Client: A glutamine on a strand, with arginines around it, marks my site on the UPF0235 protein AUH19_09720 from Verrucomicrobiota.

The target is: MICRMAILRVHIVPNAKTDSVVGEHGGAVKIKLRAQTVEGQANAALVRFLAEQMKLPRHAIVLQRGHKSRDKLIRVDGLSQEDVRPRLLEN

My starting nanobody is: QVQLQESGGGLVQPGGSLRLSCAASGFTFKEYAMYWVRQAPEKGLEWVSTIDADSGPTYYKESVKGRFTVSRDNAKNTLYLQMNSLKPEDAAQYYCATLVDDDSEEATMYRGQGTQVTVSS

How do they meet?

Consultant: All the structures and outcomes here are computed, not measured. Numbering runs sequentially along each chain, with no antibody scheme. Your glutamine is the target's Gln64, hydrogen-bonded by the binder's Ala33 and Tyr35 in CDR1 and Thr98 and Leu99 in CDR3. The binder's Glu31 and Asp101 form salt bridges with target Arg65, and Asp101 also reaches target Arg9.

Client: Should I expect L99S to boost binding?

Consultant: No, expect a decline. The binder's Leu99 rests against target Met5, Gln64 and Arg75, and with serine no reliable pose emerges. A small polar side chain probably cannot fill that space.

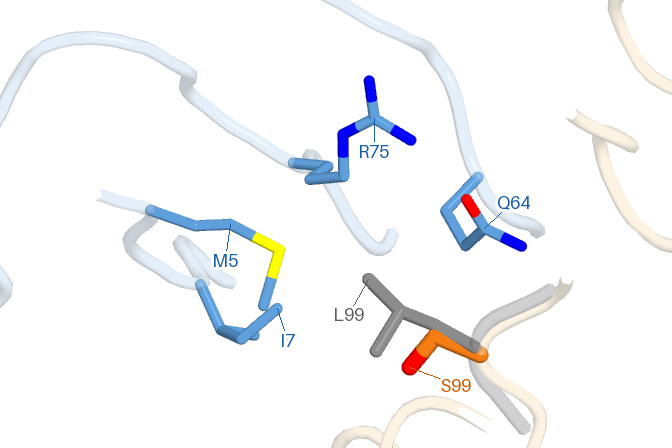
L99S laid onto the baseline pose, with the old side chain gray, the new one orange, and target Met5, Ile7, Gln64 and Arg75 blue. Only one of the repeated predictions is pictured each time, with dashes for its possible hydrogen bonds; the text follows the consensus of the predictions, so the two can differ.

Client: Suppose I introduce D54E. What happens to binding?

Consultant: Predicted binding stays put, so the baseline stands. Asp54 in CDR2 only grazes target Lys68, and the longer glutamate does no more.

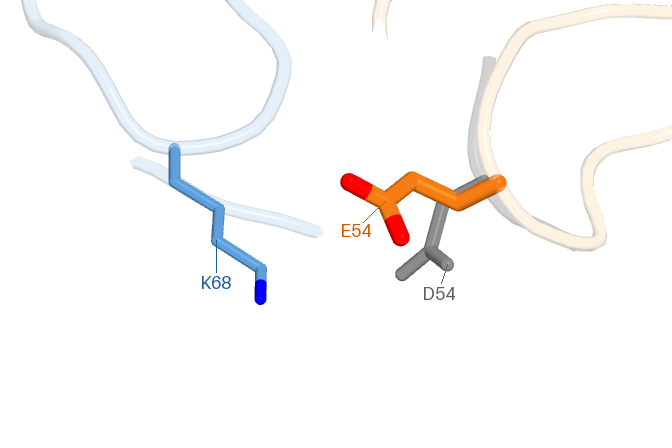
D54E beside target Lys68.

Client: True or false: Y32N/Y35Q changes binding very little.

Consultant: False; modelled binding deteriorates. The binder's Tyr32 packs against and hydrogen-bonds to target Arg65, while its Tyr35 contacts target Val62, Gln64 and Arg75. Without both rings the placement becomes uncertain, though neither mutation can be blamed alone.

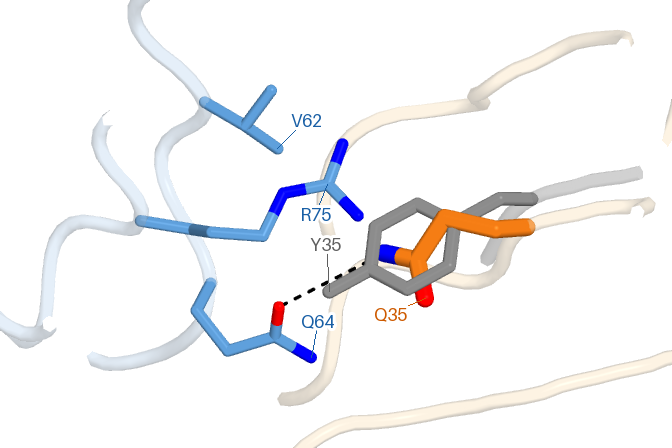
Y35Q with target Val62, Gln64 and Arg75.

Client: If we make L99T, do we lose affinity?

Consultant: Yes, predicted affinity falls. Threonine is bulkier than serine but also yields no dependable pose. Both results suggest that the patch around target Met5 suits leucine's longer, nonpolar side chain.

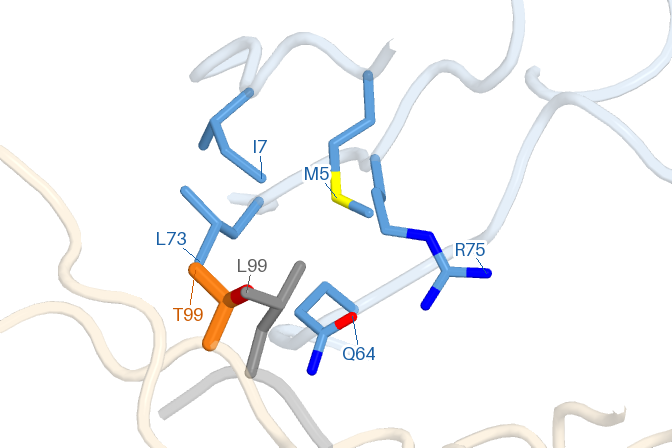
L99T among target Met5, Ile7, Gln64, Leu73 and Arg75.

Client: Where does the S104R candidate land relative to the baseline?

Consultant: On par in the predictions, so it is not kept. The backbone hydrogen bond from CDR3's Ser104 to target Arg9 disappears, and the new arginine finds no lasting partner. The binder's Glu105 settles against Arg9, perhaps compensating.

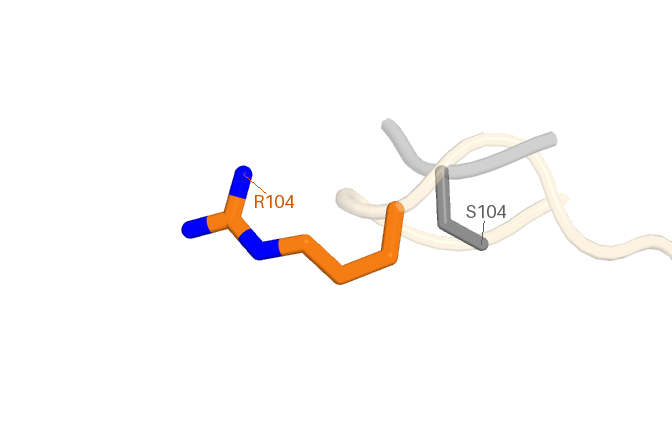
S104R, with no target residue near enough to draw.

Client: Should I expect Y35L to boost binding?

Consultant: No, expect no real change, and the baseline stays. Leucine gives up tyrosine's hydrogen bonds to target Gln64 and Arg75 but lies against target Met5 and Arg75. New hydrogen bonds, from binder Leu45 to target Cys3 and binder Thr50 to Arg75, may offset the loss.

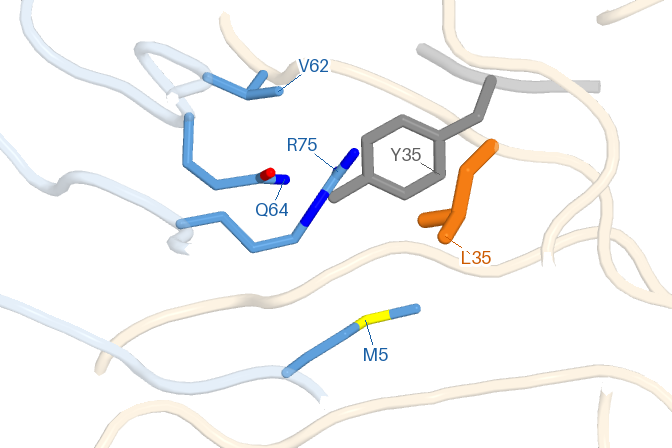
Y35L with target Met5, Val62, Gln64 and Arg75.

Client: What happens to binding if I introduce Y35D?

Consultant: Predicted binding increases, and this becomes the baseline. Aspartate trades the ring's packing and hydrogen bonds for a salt bridge with target Arg75, which suggests that matching this charge is worth more than covering it. The binder also gains packing from Asp54 to target His67 and from Glu105 to target Arg9.

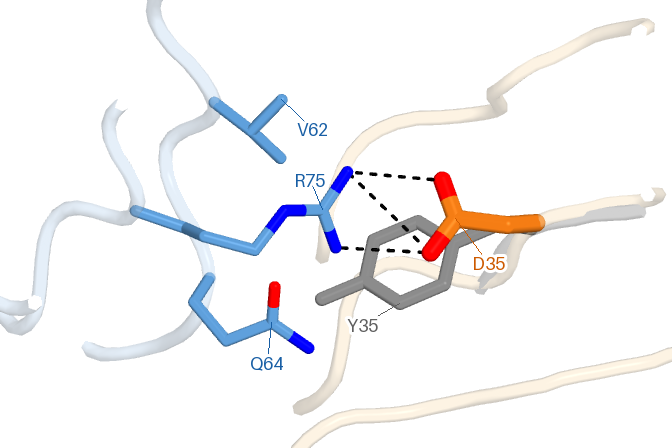
Y35D with target Val62, Gln64 and Arg75.

Client: True or false: E31D/M109E makes little difference against that baseline.

Consultant: False; computed binding deteriorates sharply, leaving no trustworthy pose. Binder Glu31 pairs with target Arg65, and CDR3's Met109 touches target Met5. Shortening the acid could strain the salt bridge, and a charge is a poor partner for methionine, but the two effects are not separated here.

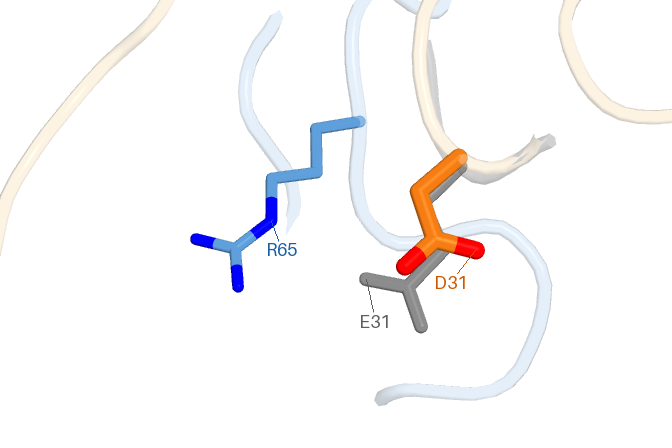
E31D beside target Arg65.

Client: If we make D101E, do we lose affinity?

Consultant: Yes, predicted affinity falls a long way. Binder Asp101 bridges target Arg9 and Arg65 while touching target Leu73, and the glutamate candidate cannot be placed with confidence. The charge is unchanged, so the extra length seems to fit poorly in this particular baseline.

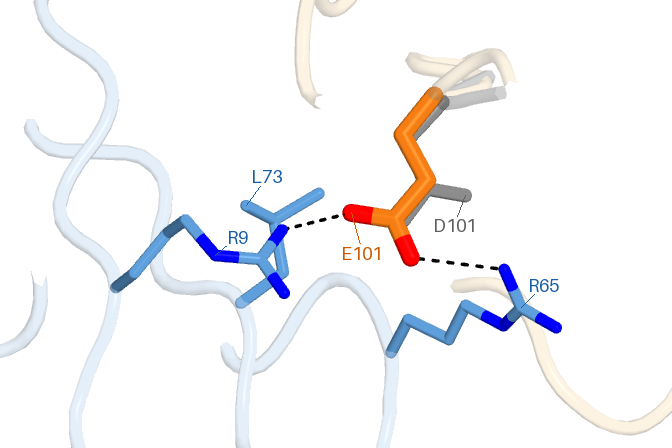
D101E with target Arg9, Arg65 and Leu73.

Client: Where does D54Y/M109E land relative to the baseline?

Consultant: Below it, as modelled. Binder Tyr54 keeps the contact with target His67 and adds target Lys68, but binder Glu109 hardly reaches target Met5. Losing the methionine's nonpolar contact may be the cost, although neither mutation appears alone.

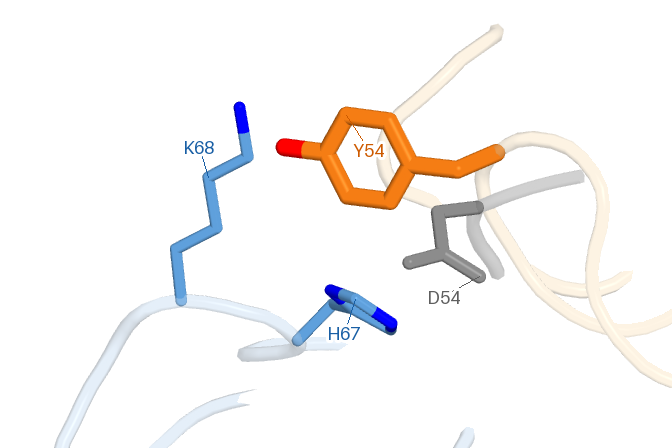
D54Y beside target His67 and Lys68.

Client: Should I expect D35K/D101N to boost binding?

Consultant: No, expect a steep decline, with no settled pose. Lysine puts a positive charge where the binder faces target Arg75, and asparagine removes the charge that pairs with target Arg9 and Arg65. Either could plausibly hurt.

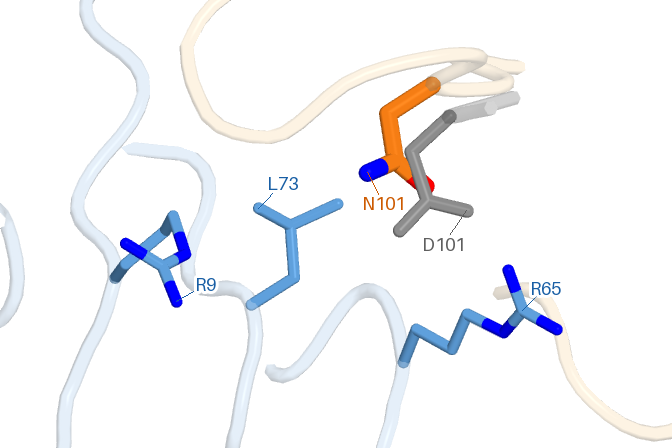
D101N with target Arg9, Arg65 and Leu73.

Client: Say I introduce E31L/A107V. What happens to binding?

Consultant: Computed binding increases, and both mutations join the baseline. In CDR3, Ala107 only brushes target Ile7, whereas valine nestles against target Ile7 and Leu73. Binder Leu31 gives up the salt bridge to target Arg65 and makes only glancing contacts. Elsewhere in the binder, Tyr32 loses its hydrogen bond to Arg65, Leu99 loses contact with Ile7, and Asp101 gains packing against Arg65. Valine's hydrophobic fit is an appealing explanation, but the credit belongs to the pair.

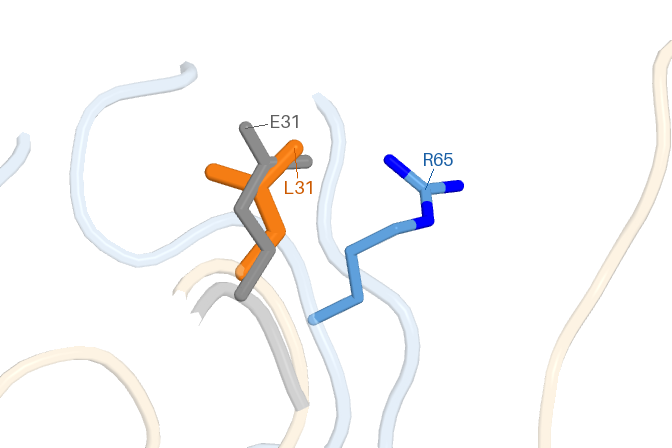
E31L beside target Arg65.

Client: True or false: Y32E changes binding very little.

Consultant: False; predicted binding deteriorates badly. Binder Tyr32 lies against target Arg65, and glutamate leaves the pose unresolved. An acid near arginine sounds attractive, but this position appears to need the ring's broad surface.

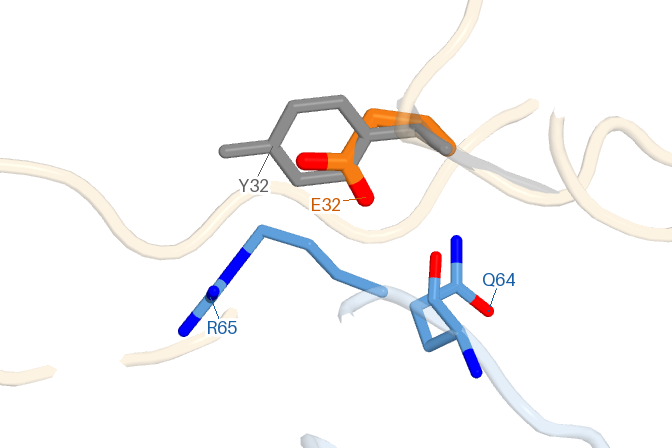
Y32E laid onto the baseline pose, with target Gln64 and Arg65.

Client: If we make D35E/T98S, do we lose affinity?

Consultant: Yes, modelled affinity falls heavily. Binder Glu35 still pairs with target Arg75 but comes close to target Asp77, a like charge. Binder Ser98 keeps the hydrogen bond to target Gln64. Repulsion is a plausible cause, though losing threonine's methyl group may also matter.

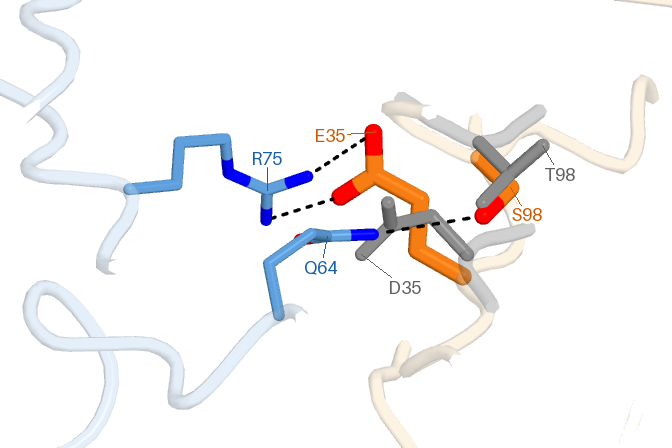
D35E/T98S with target Gln64 and Arg75.

Client: Where does Y32N/D101E land?

Consultant: Far below the baseline in the predictions, with no reliable placement. Binder Tyr32 and Asp101 both lean on target Arg65, so this candidate disturbs that arginine's partners together, and their shares of the loss are unclear.

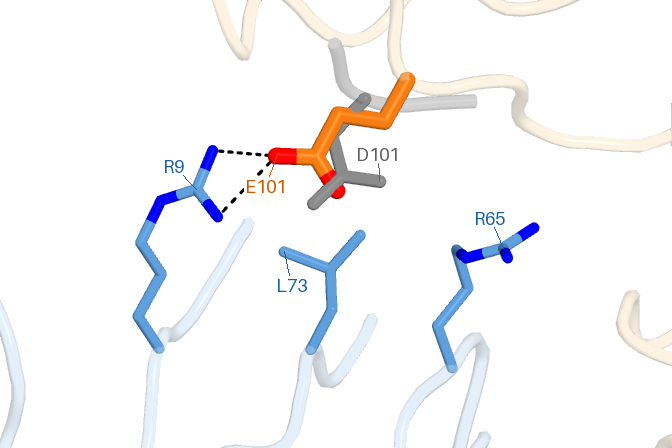
D101E with target Arg9, Arg65 and Leu73.

Client: Should I expect D35Y to boost binding?

Consultant: No, expect a large decline. The restored tyrosine touches target Arg75 but cannot form aspartate's salt bridge. That supports the inference that a short acid suits binder position 35.

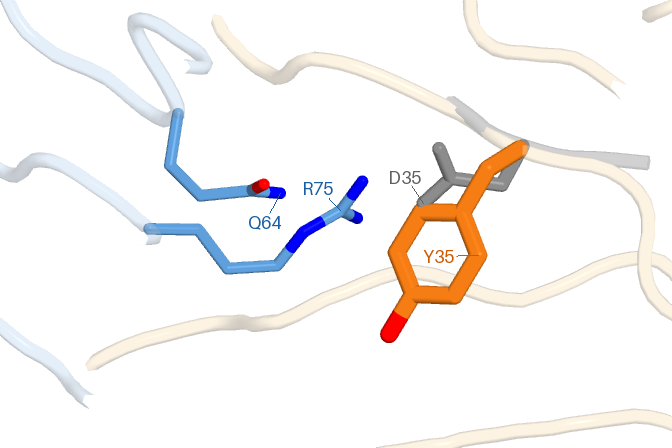
D35Y with target Gln64 and Arg75.

Client: And if I introduce P57I, what happens to binding?

Consultant: Predicted binding increases greatly, making this the baseline. Pro57 in CDR2 has no stable target contact, and isoleucine merely skims target Val47. Nearby, however, binder Tyr59 gains hydrogen bonds to the backbone of target Arg58 and Ile61, plus packing against Arg58. Proline restricts the backbone, so replacing it may let this stretch settle against the target.

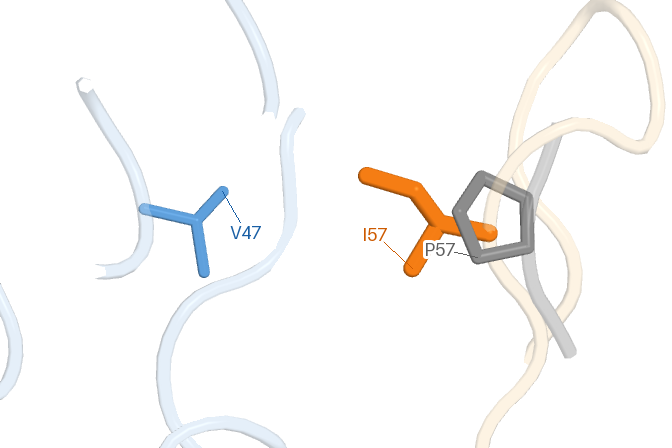
P57I near target Val47.

Client: True or false: compared with that baseline, Y32L changes binding very little.

Consultant: False; computed binding deteriorates severely. Leucine still touches target Arg65, but binder Asp101 loses its packing there, and binder Tyr59 loses its hydrogen bonds to the target backbone. The tyrosine at 32 may help position the wider interface in a way leucine cannot.

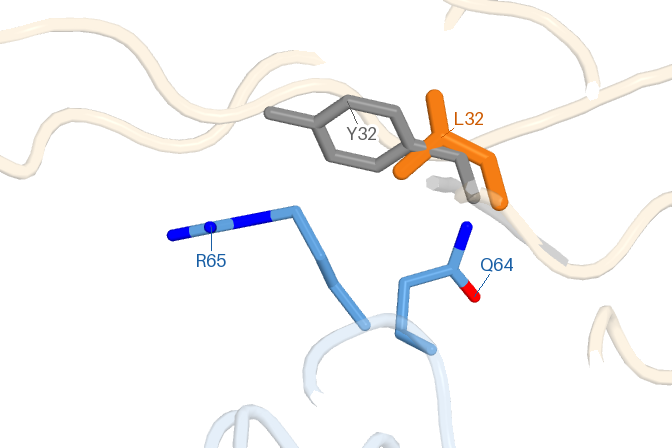
Y32L with target Gln64 and Arg65.

Client: If we make D101E on this baseline, do we lose affinity?

Consultant: No, predicted affinity is kept, though Asp101 stays in the baseline. Glutamate retains the salt bridges to target Arg9 and Arg65 but loses packing against Arg65 and target Leu73, and binder Glu105 stops packing against Arg9. Given this mutation's heavy cost earlier, the intervening changes may make the interface more forgiving; the local contacts do not explain the difference.

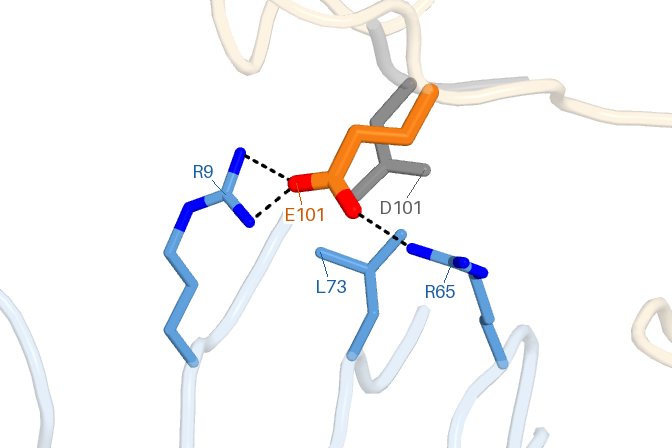
D101E with target Arg9, Arg65 and Leu73.

Client: Which candidate comes out best overall?

Consultant: The one carrying E31L/Y35D/P57I/A107V, which is predicted to rank far above the start and has a confidently modelled interface.

Its sequence is: QVQLQESGGGLVQPGGSLRLSCAASGFTFKLYAMDWVRQAPEKGLEWVSTIDADSGITYYKESVKGRFTVSRDNAKNTLYLQMNSLKPEDAAQYYCATLVDDDSEEVTMYRGQGTQVTVSS

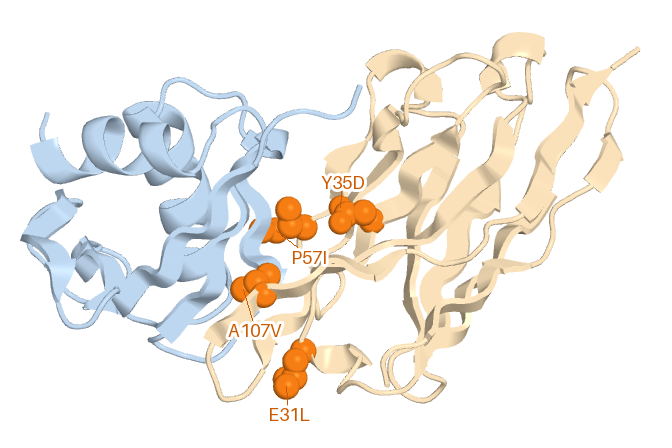
The whole final complex, with the target pale blue, the binder pale orange and the side chains that differ from the start as orange spheres.

Client: So what does this target want from a binder?

Consultant: The predictions favor well-placed acids facing its arginines: aspartate at binder position 35 for target Arg75, and an acid at 101 for target Arg9 and Arg65, where aspartate is safer than glutamate. Target Gln64 stays hydrogen-bonded to binder Thr98 and the backbones of binder Ala33 and Leu99.

Around that polar core, they favor close packing: binder Tyr32 against target Arg65, and binder Leu99 against target Met5, Gln64 and Arg75. Binder Val107, on target Ile7 and Leu73, is favored together with binder Leu31. In CDR2, they prefer isoleucine to proline at 57, apparently because binder Tyr59 can then reach the target backbone.

On the binder, they argue against replacing Tyr32, even with an acid, and against small polar residues at 99. On the weaker evidence of paired mutations, they also discourage lysine or glutamate at 35, asparagine at 101 and glutamate at 109.